Student: The target is a MoaF-like domain-containing protein, and the site is a patch of strands and adjoining loops with many aromatic and acidic side chains. The binder is a nanobody.

Target sequence: MTAALPGFAGRTYLFEVDNGAAFRNSYSADGTRLRWEGLGESAGQYEDVPLHTAAIAPGIWFISWTERSGITVSHVMDLNSLTVKVFWTWEGETGRVGELHTGTLTPA

Starting nanobody: EVQLVESGGGVVQPGGSLRLSCVASRITKLSLIMAWYRQTPGNQRDWLATILYFGSTEYADSVKGRFTVSRDNAKNTVYLQMNSLRPEDTALYYCRDTVDGYWGQGTLVTVSS

Folding the sequences together gives this model.
Amino acid sequence: MTAALPGFAGRTYLFEVDNGAAFRNSYSADGTRLRWEGLGESAGQYEDVPLHTAAIAPGIWFISWTERSGITVSHVMDLNSLTVKVFWTWEGETGRVGELHTGTLTPA
Amino acid sequence: EVQLVESGGGVVQPGGSLRLSCVASRITKLSLIMAWYRQTPGNQRDWLATILYFGSTEYADSVKGRFTVSRDNAKNTVYLQMNSLRPEDTALYYCRDTVDGYWGQGTLVTVSS
């Protein structure tokens, strides 16, 4: 009997956000790390981050990480529909800011 | 060393428009968080706008609706589009790498009738 890997483990997705942002997201084979890479207007931006993950329901994952800049990102990833709810939060000039967006995944 | 170079400043009449550019050199990528500031003689630098790598922006109340920040990471460039300019917008404009704290040299904008 082997421990179940999360469904995103070892996969790469094109992640397109409702605000026009786009990323190539590559999950490590064991599902513990993400390399995200910006596309289009975000081209040239990237980071390899360790993940905090939890199963929500079959095919649905909570995924969260922090970035060197202090930006924190949380996903509710639904692999059944290939959709993500994403919450970005960062320290703005007048206080902590958060934004909720929806995006889609395309297997790459 | 990272070097931020602003350009696009000049003299413009009230109500006019200018587009400032900030090119980052000697680096492989723009900072995840880039910002614009301005300074008048004898005063501290005032924050104007911030742009994140995922496209989100934040503006100071004094410029909201008139100024738009954008970025083109392929060109290592951040832009500030300034519309409906007023005499009080006259200042030296700086871009900043907010994560690592680098500043550019500034570009002068003069709004006068």
């Amino acid at each position: 009997m082997t421990a179940a890997l999360p469904g995103f483990a070892g996969r790469t997705y094109l992640f397109e956000v409702d605000n026009g942002a786009a990323f190539r997201n590559s999950y490590s084979a064991d599902g513990t790390r993400l390399r995200w890479e910006g596309l289009g207007e975000s081209a040239g931006q990237y980071e390899d981050v360790p993940l905090h993950t939890a199963a929500i329901a079959p095919g649905i994952w909570f995924i969260s990480w922090t970035e060197r800049s202090g930006i924190t990102v949380s996903h509710v990833m639904d692999l059944n529909s290939l959709t993500v709810k994403v919450f970005w939060t960062w320290e703005g000039e007048t206080g902590r800011v958060g934004e909720l967006h929806t995006g889609t995944l395309t297997p790459a | 060393e990272v070097q931020l170079v602003e350009s696009g400043g000049g003299v413009v009449q009230p109500g006019g428009s200018l587009r400032l550019s900030c090119v980052a050199s000697r680096i492989t990528k723009l900072s995840l968080i880039m910002a614009w500031y301005r300074q008048t003689p004898g005063n501290q630098r005032d924050w104007l706008a911030t742009i994140l790598y995922f496209g989100s922006t934040e503006y100071a109340d004094s410029v909201k609706g008139r100024f738009t920040v954008s970025r083109d990471n392929a060109k290592n460039t951040v832009y500030l589009q300034m519309n409906s300019l007023r005499p009080e917008d006259t200042a030296l404009y700086y871009c900043r790498d907010t994560v690592d704290g680098y500043w550019g040299q500034g570009t002068l904008v003069t709004v006068s009738s």

Tutor: Every structure and binding outcome here is computed, with nothing measured. Numbering runs sequentially along each chain, without an antibody scheme. Substitutions are always in the nanobody, and each design is built on and compared with the running best.

Student: In CDR2, Y53 sits against target F23, W36, Q45 and I71 and hydrogen-bonds to E67, while F54 touches target I71, W88 and W90. Does Y53R with F54Y leave binding unchanged?

Tutor: No, predicted binding drops sharply. No reliable pose emerges, so contacts cannot explain the loss or separate the substitutions.

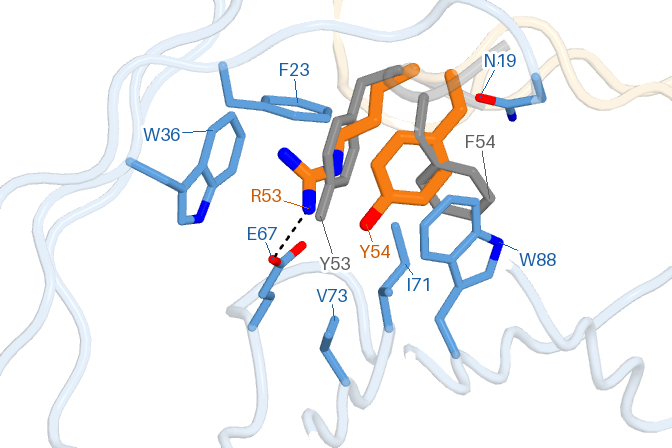
Y53R and F54Y are shown near target W36, E67 and W88, with old side chains gray, new ones orange and target residues blue. Dashes in these pictures mark polar contacts in a single prediction; the text follows the consensus of the predictions, so the two can differ.

Student: V99 in CDR3 rests on target S69. Should I expect V99P to boost binding?

Tutor: No, expect a decline. Proline hardly reaches S69, and binder D100 loses its salt bridge to target R68. The rigid ring may restrict how CDR3 positions that neighbor.

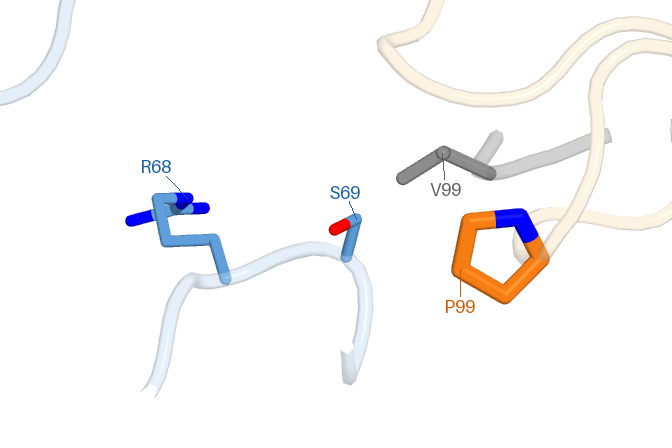
V99P is shown beside target R68 and S69.

Student: L32 in CDR1 touches target Q45 and S69, and Y53 reaches target W36 and E67. Before I order L32F with Y53L, does the pair hurt binding?

Tutor: Yes, predicted binding suffers badly, with no dependable placement. Leucine cannot hydrogen-bond to E67 as tyrosine does, and phenylalanine may crowd the site, but either could be responsible.

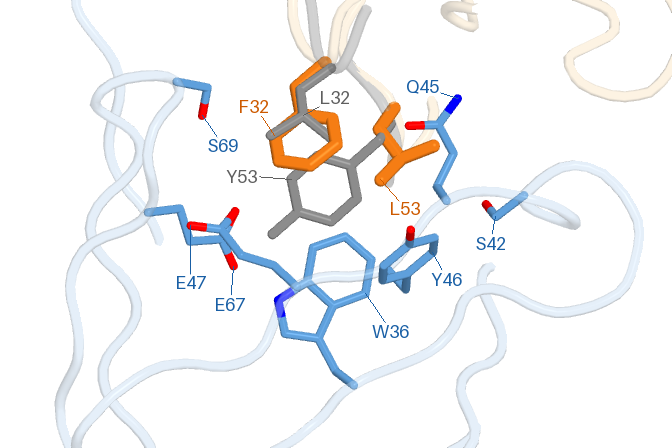
L32F and Y53L are shown with target W36, Q45, E67 and S69.

Student: Does Y53F, which removes just the hydroxyl that meets target E67, leave binding unchanged?

Tutor: No, modelled binding goes down. The ring still touches target F23, W36, Q45 and I71, but the E67 contact disappears, and binder F54 leaves I71. That suggests this carboxylate benefits from a polar partner.

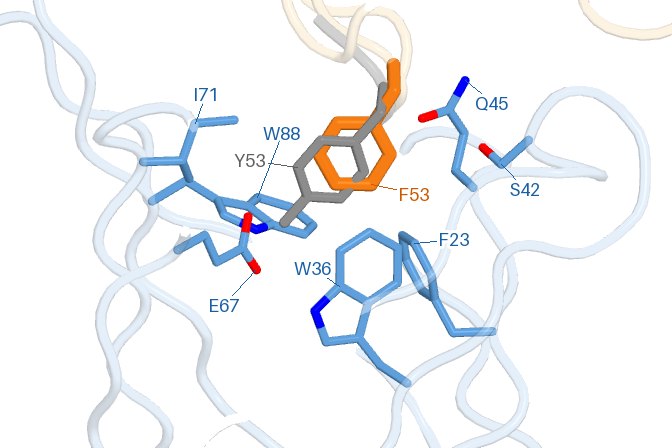
Y53F is shown among target F23, W36, E67 and I71.

Student: K29 in CDR1 lies against target Y46 and hydrogen-bonds to its backbone. Should I expect a boost from K29Y?

Tutor: No, expect little change. Tyrosine settles on target G44 instead, and binder N73 loses contact with target Q45. This position appears tolerant, and the starting design remains the running best.

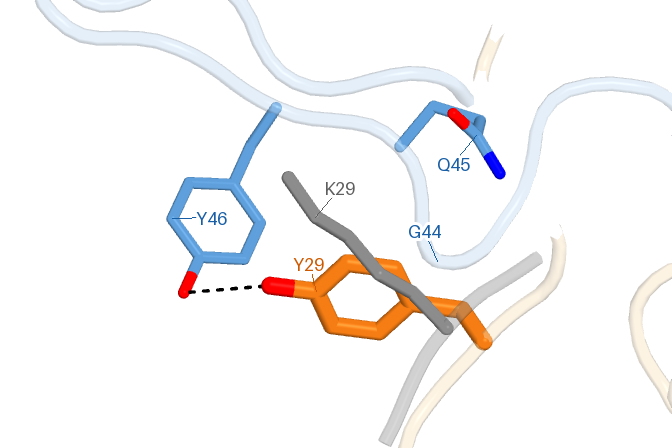
K29Y is shown near target G44, Q45 and Y46.

Student: In CDR2, L52 touches target I71 and W90, while S56 touches W90 and hydrogen-bonds to target E99. Would L52K with S56A hurt binding?

Tutor: Yes, severely in the prediction, and the pose is uncertain. Plausibly, lysine puts a charge on a hydrophobic surface while alanine gives up the hydroxyl for E99. Their separate costs are unknown.

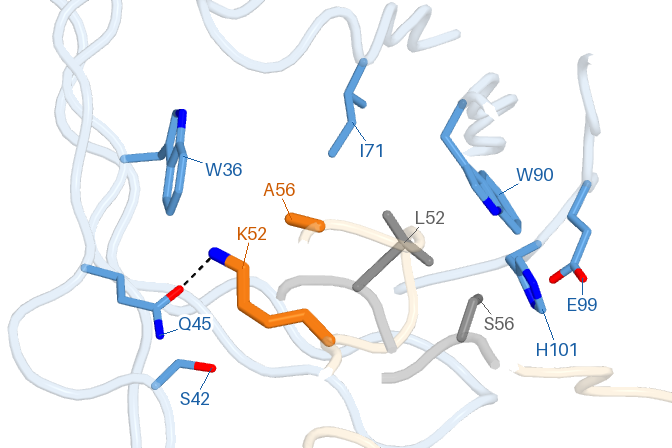
L52K and S56A are shown with target I71, W90 and E99.

Student: Y53 and F54 together cover target F23, W36, I71, W88 and W90. Does Y53H with F54H leave binding unchanged?

Tutor: No, computed binding falls steeply, without a convincing complex. Histidine keeps a ring, but these smaller, more polar rings may cover the hydrophobic strand surface poorly.

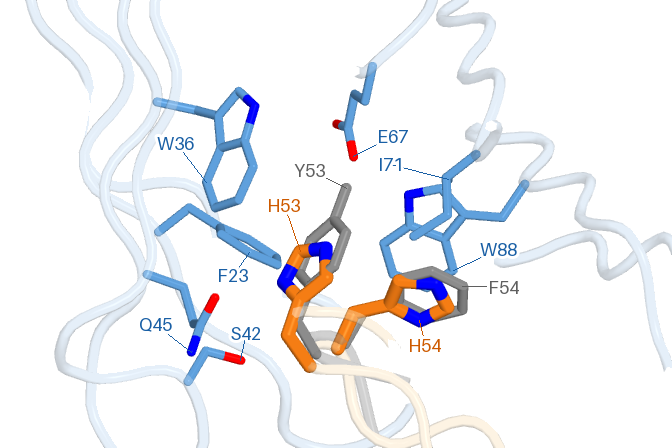
Y53H and F54H are shown near target F23, W36, I71 and W88.

Student: F54 also hydrogen-bonds through its backbone to target N19, and D100 in CDR3 pairs with target R68. Should I expect F54P with D100R to boost binding?

Tutor: No, expect a large decline, with no trustworthy pose. Proline removes the aromatic ring and backbone NH, and arginine could repel R68. Either or both might matter.

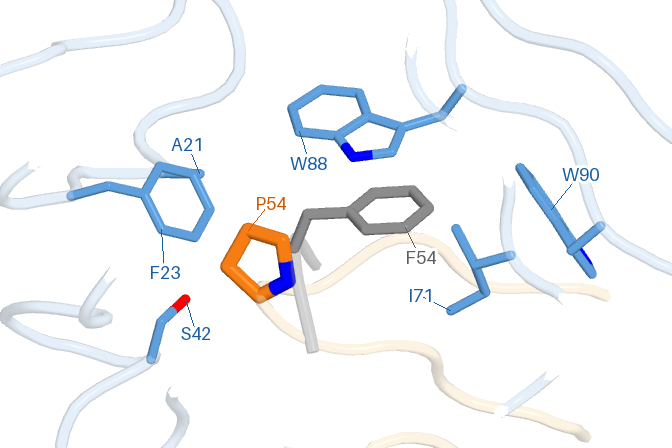
F54P is laid onto the earlier design's pose, near target I71, W88 and W90.

Student: T98 in CDR3 has no consistent target contact. Before T98R goes on my order sheet, does it hurt binding?

Tutor: No, it is actually predicted to help. Arginine forms a salt bridge with target E93 and a hydrogen bond to the backbone of target E91. Its length and positive charge probably suit this acidic loop. T98R joins the running best.

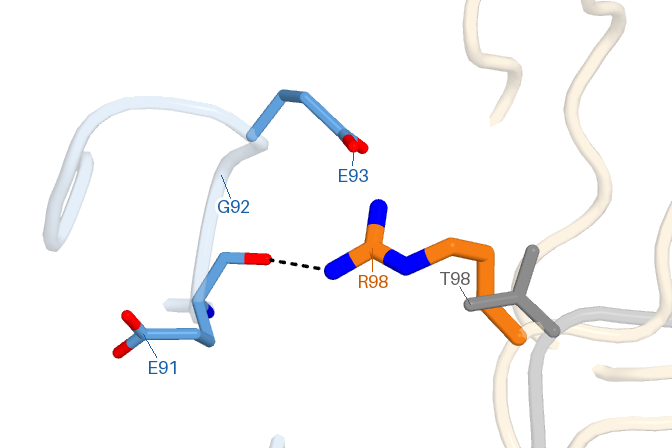
T98R is shown beside target E91, G92 and E93.

Student: Y53 still lies on target F23 and W36 and bonds to E67. Does Y53R alone leave binding unchanged?

Tutor: No, predicted binding goes down. Arginine makes a salt bridge with E67 and touches target W36 and I71, but loses F23 and Q45. Binder F54 also shifts from target W90 toward F23 and V73. In these surroundings, the charge pair apparently fails to repay the altered packing.

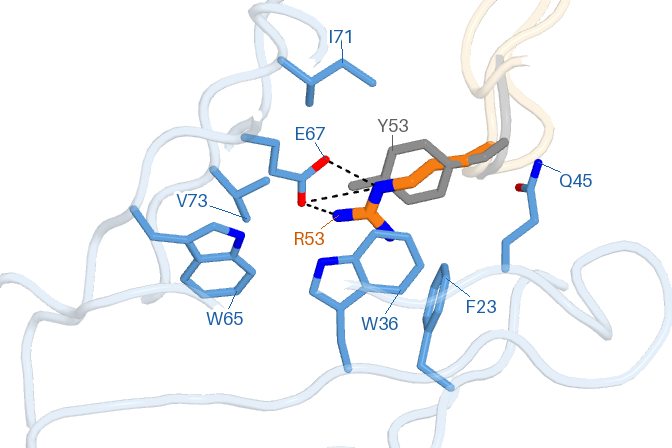
Y53R is shown among target F23, W36, E67 and I71.

Student: K29 now contacts target G44 and Y46, and L52 rests on target W90. Should I expect a boost from K29Q with L52D?

Tutor: No, expect a steep decline, with no reliable placement. As with L52K, a charge beside W90 is a reasonable suspect, but neither substitution at 52 appears alone.

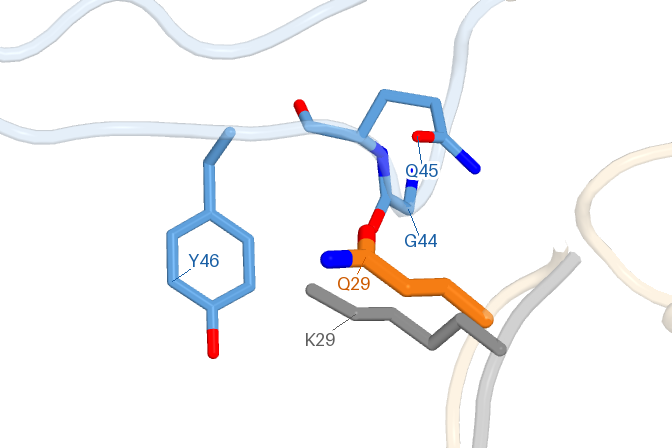
K29Q is laid onto the earlier design's pose, beside target G44, Q45 and Y46.

Student: Consider K29P with Y53R, replacing the lysine on target Y46 and the tyrosine on target W36 and E67. Does that hurt binding?

Tutor: Yes, modelled binding suffers. Proline only grazes target G44 and Q45, while arginine again pairs with E67. Since Y53R alone also loses ground, proline's share is unclear.

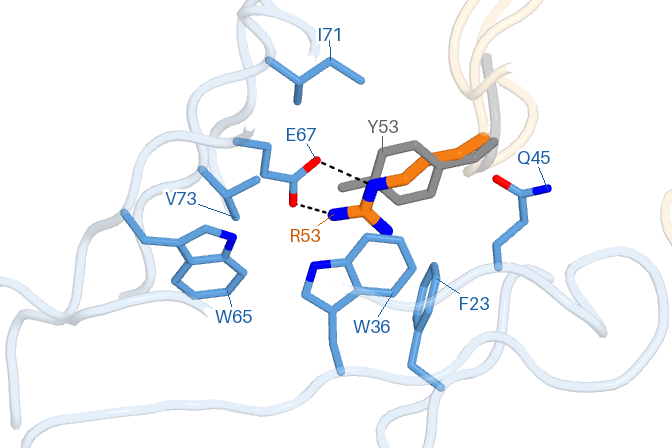
Y53R is shown with target W36, Q45, E67 and I71.

Student: L32 touches target Q45 and S69, near where Y53 meets target E67. Does L32Y with Y53I leave binding unchanged?

Tutor: No, predicted binding drops greatly. Y32 reaches target W36, E67, S69 and I71 and hydrogen-bonds to E47. I53 keeps target W36 and Q45 but loses E67, and binder F54 leaves target W90. The added contacts seemingly cannot replace the original arrangement.

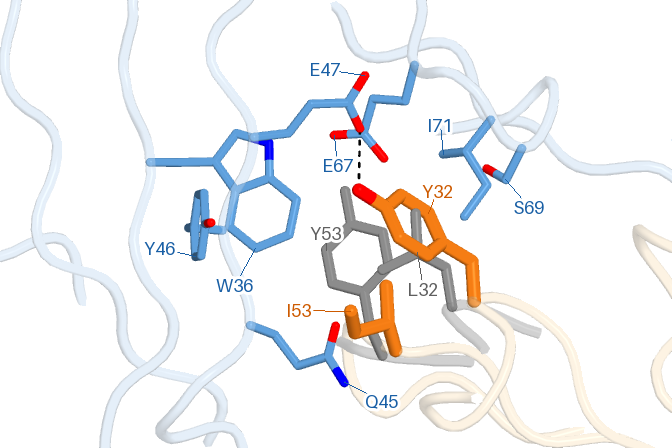
L32Y and Y53I are shown near target W36, E47, E67 and S69.

Student: With L32 still on target Q45 and S69, and Y53 on target F23, W36 and E67, should I expect L32A with Y53R to boost binding?

Tutor: Yes, a large boost is predicted, and both enter the running best. Alanine only brushes target Q45, S69 and I71, while arginine lies against W36 and forms the E67 salt bridge. This design differs from the unfavorable Y53R design only by L32A, so alanine makes the difference when arginine is present. It may give arginine room to settle, though the contacts don't establish that, and its effect beside tyrosine is unknown.

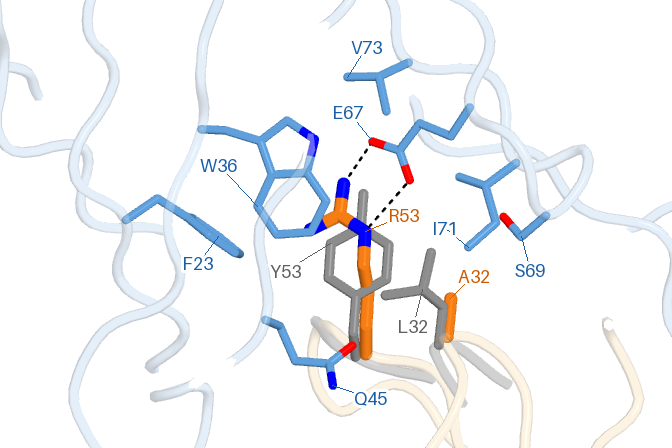
L32A and Y53R are shown with target W36, Q45, E67 and S69.

Student: T28 in CDR1 has no stable target contact, and L52 touches target I71 and W90. Before I order T28E with L52V, do they hurt binding?

Tutor: No, they help in the prediction, and both are carried forward. Glutamate hydrogen-bonds to target Y46, and valine keeps a hydrophobic contact with W90. Binder E58 also gains contacts with target G92 and E93, although R53 loses its backbone bond to target S42. Either substitution could supply the gain.

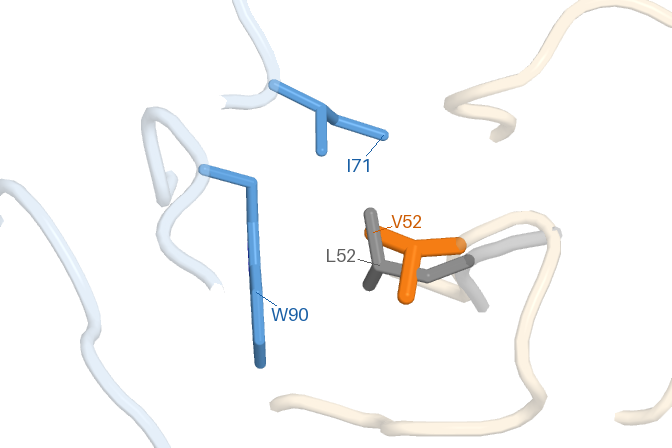
L52V is shown beside target I71 and W90.

Student: V99 still rests on target S69. Does V99T leave binding unchanged?

Tutor: Yes, predicted binding is essentially unchanged. Threonine touches target R68 and S69, and its similar branched shape probably preserves the loop. The running best keeps valine.

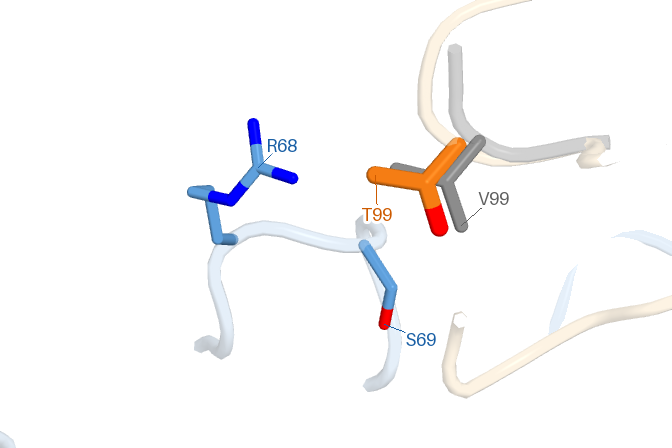
V99T is shown near target R68 and S69.

Student: R98 bonds to target E93 and the backbone of E91. Should I expect R98A to boost binding?

Tutor: No, expect about the same, so R98 stays. Alanine loses those interactions, and the contacts don't explain why that costs so little. Perhaps the intervening substitutions make them dispensable, or part of the earlier gain comes from removing threonine.

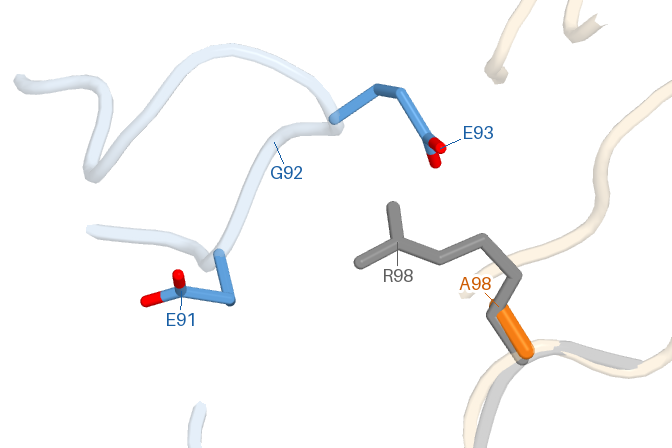
R98A is shown with target E91, G92 and E93.

Student: Which design is best overall?

Tutor: The one carrying T28E, L32A, L52V, Y53R and T98R. It is predicted to bind far better than the start, with a confidently modelled interface.

Its sequence: EVQLVESGGGVVQPGGSLRLSCVASRIEKLSAIMAWYRQTPGNQRDWLATIVRFGSTEYADSVKGRFTVSRDNAKNTVYLQMNSLRPEDTALYYCRDRVDGYWGQGTLVTVSS

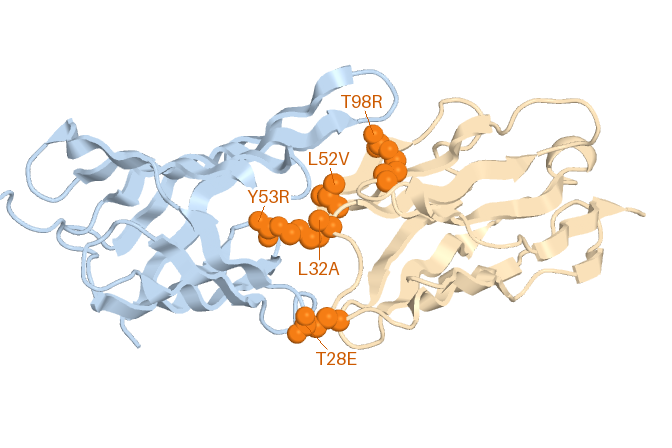
The whole final complex is shown with the target pale blue, the binder pale orange and side chains that differ from the start as orange spheres.

Student: What does this target want from a binder?

Tutor: The predictions favor an interface centered on CDR2. That means phenylalanine at 54 against target I71, W88 and W90, a modest hydrophobic residue at 52 on W90, and a polar partner at 53 for target E67. Arginine does best there when paired with a small alanine at 32, whereas tyrosine does better beside leucine.

Around that center, the favored design has E28 and K29 on target Y46, S56 bonded to target E99, and D100 paired with target R68. Binder Y37, E58 and R98 meet the loop around target E93, though R98 is dispensable in this setting. Position 99 accepts valine or threonine.

The predictions argue against proline at 99 and against leaving target E67 without a polar partner. Charge at 52, larger rings at 32 and replacements for F54 also look risky, though that evidence comes only from paired substitutions.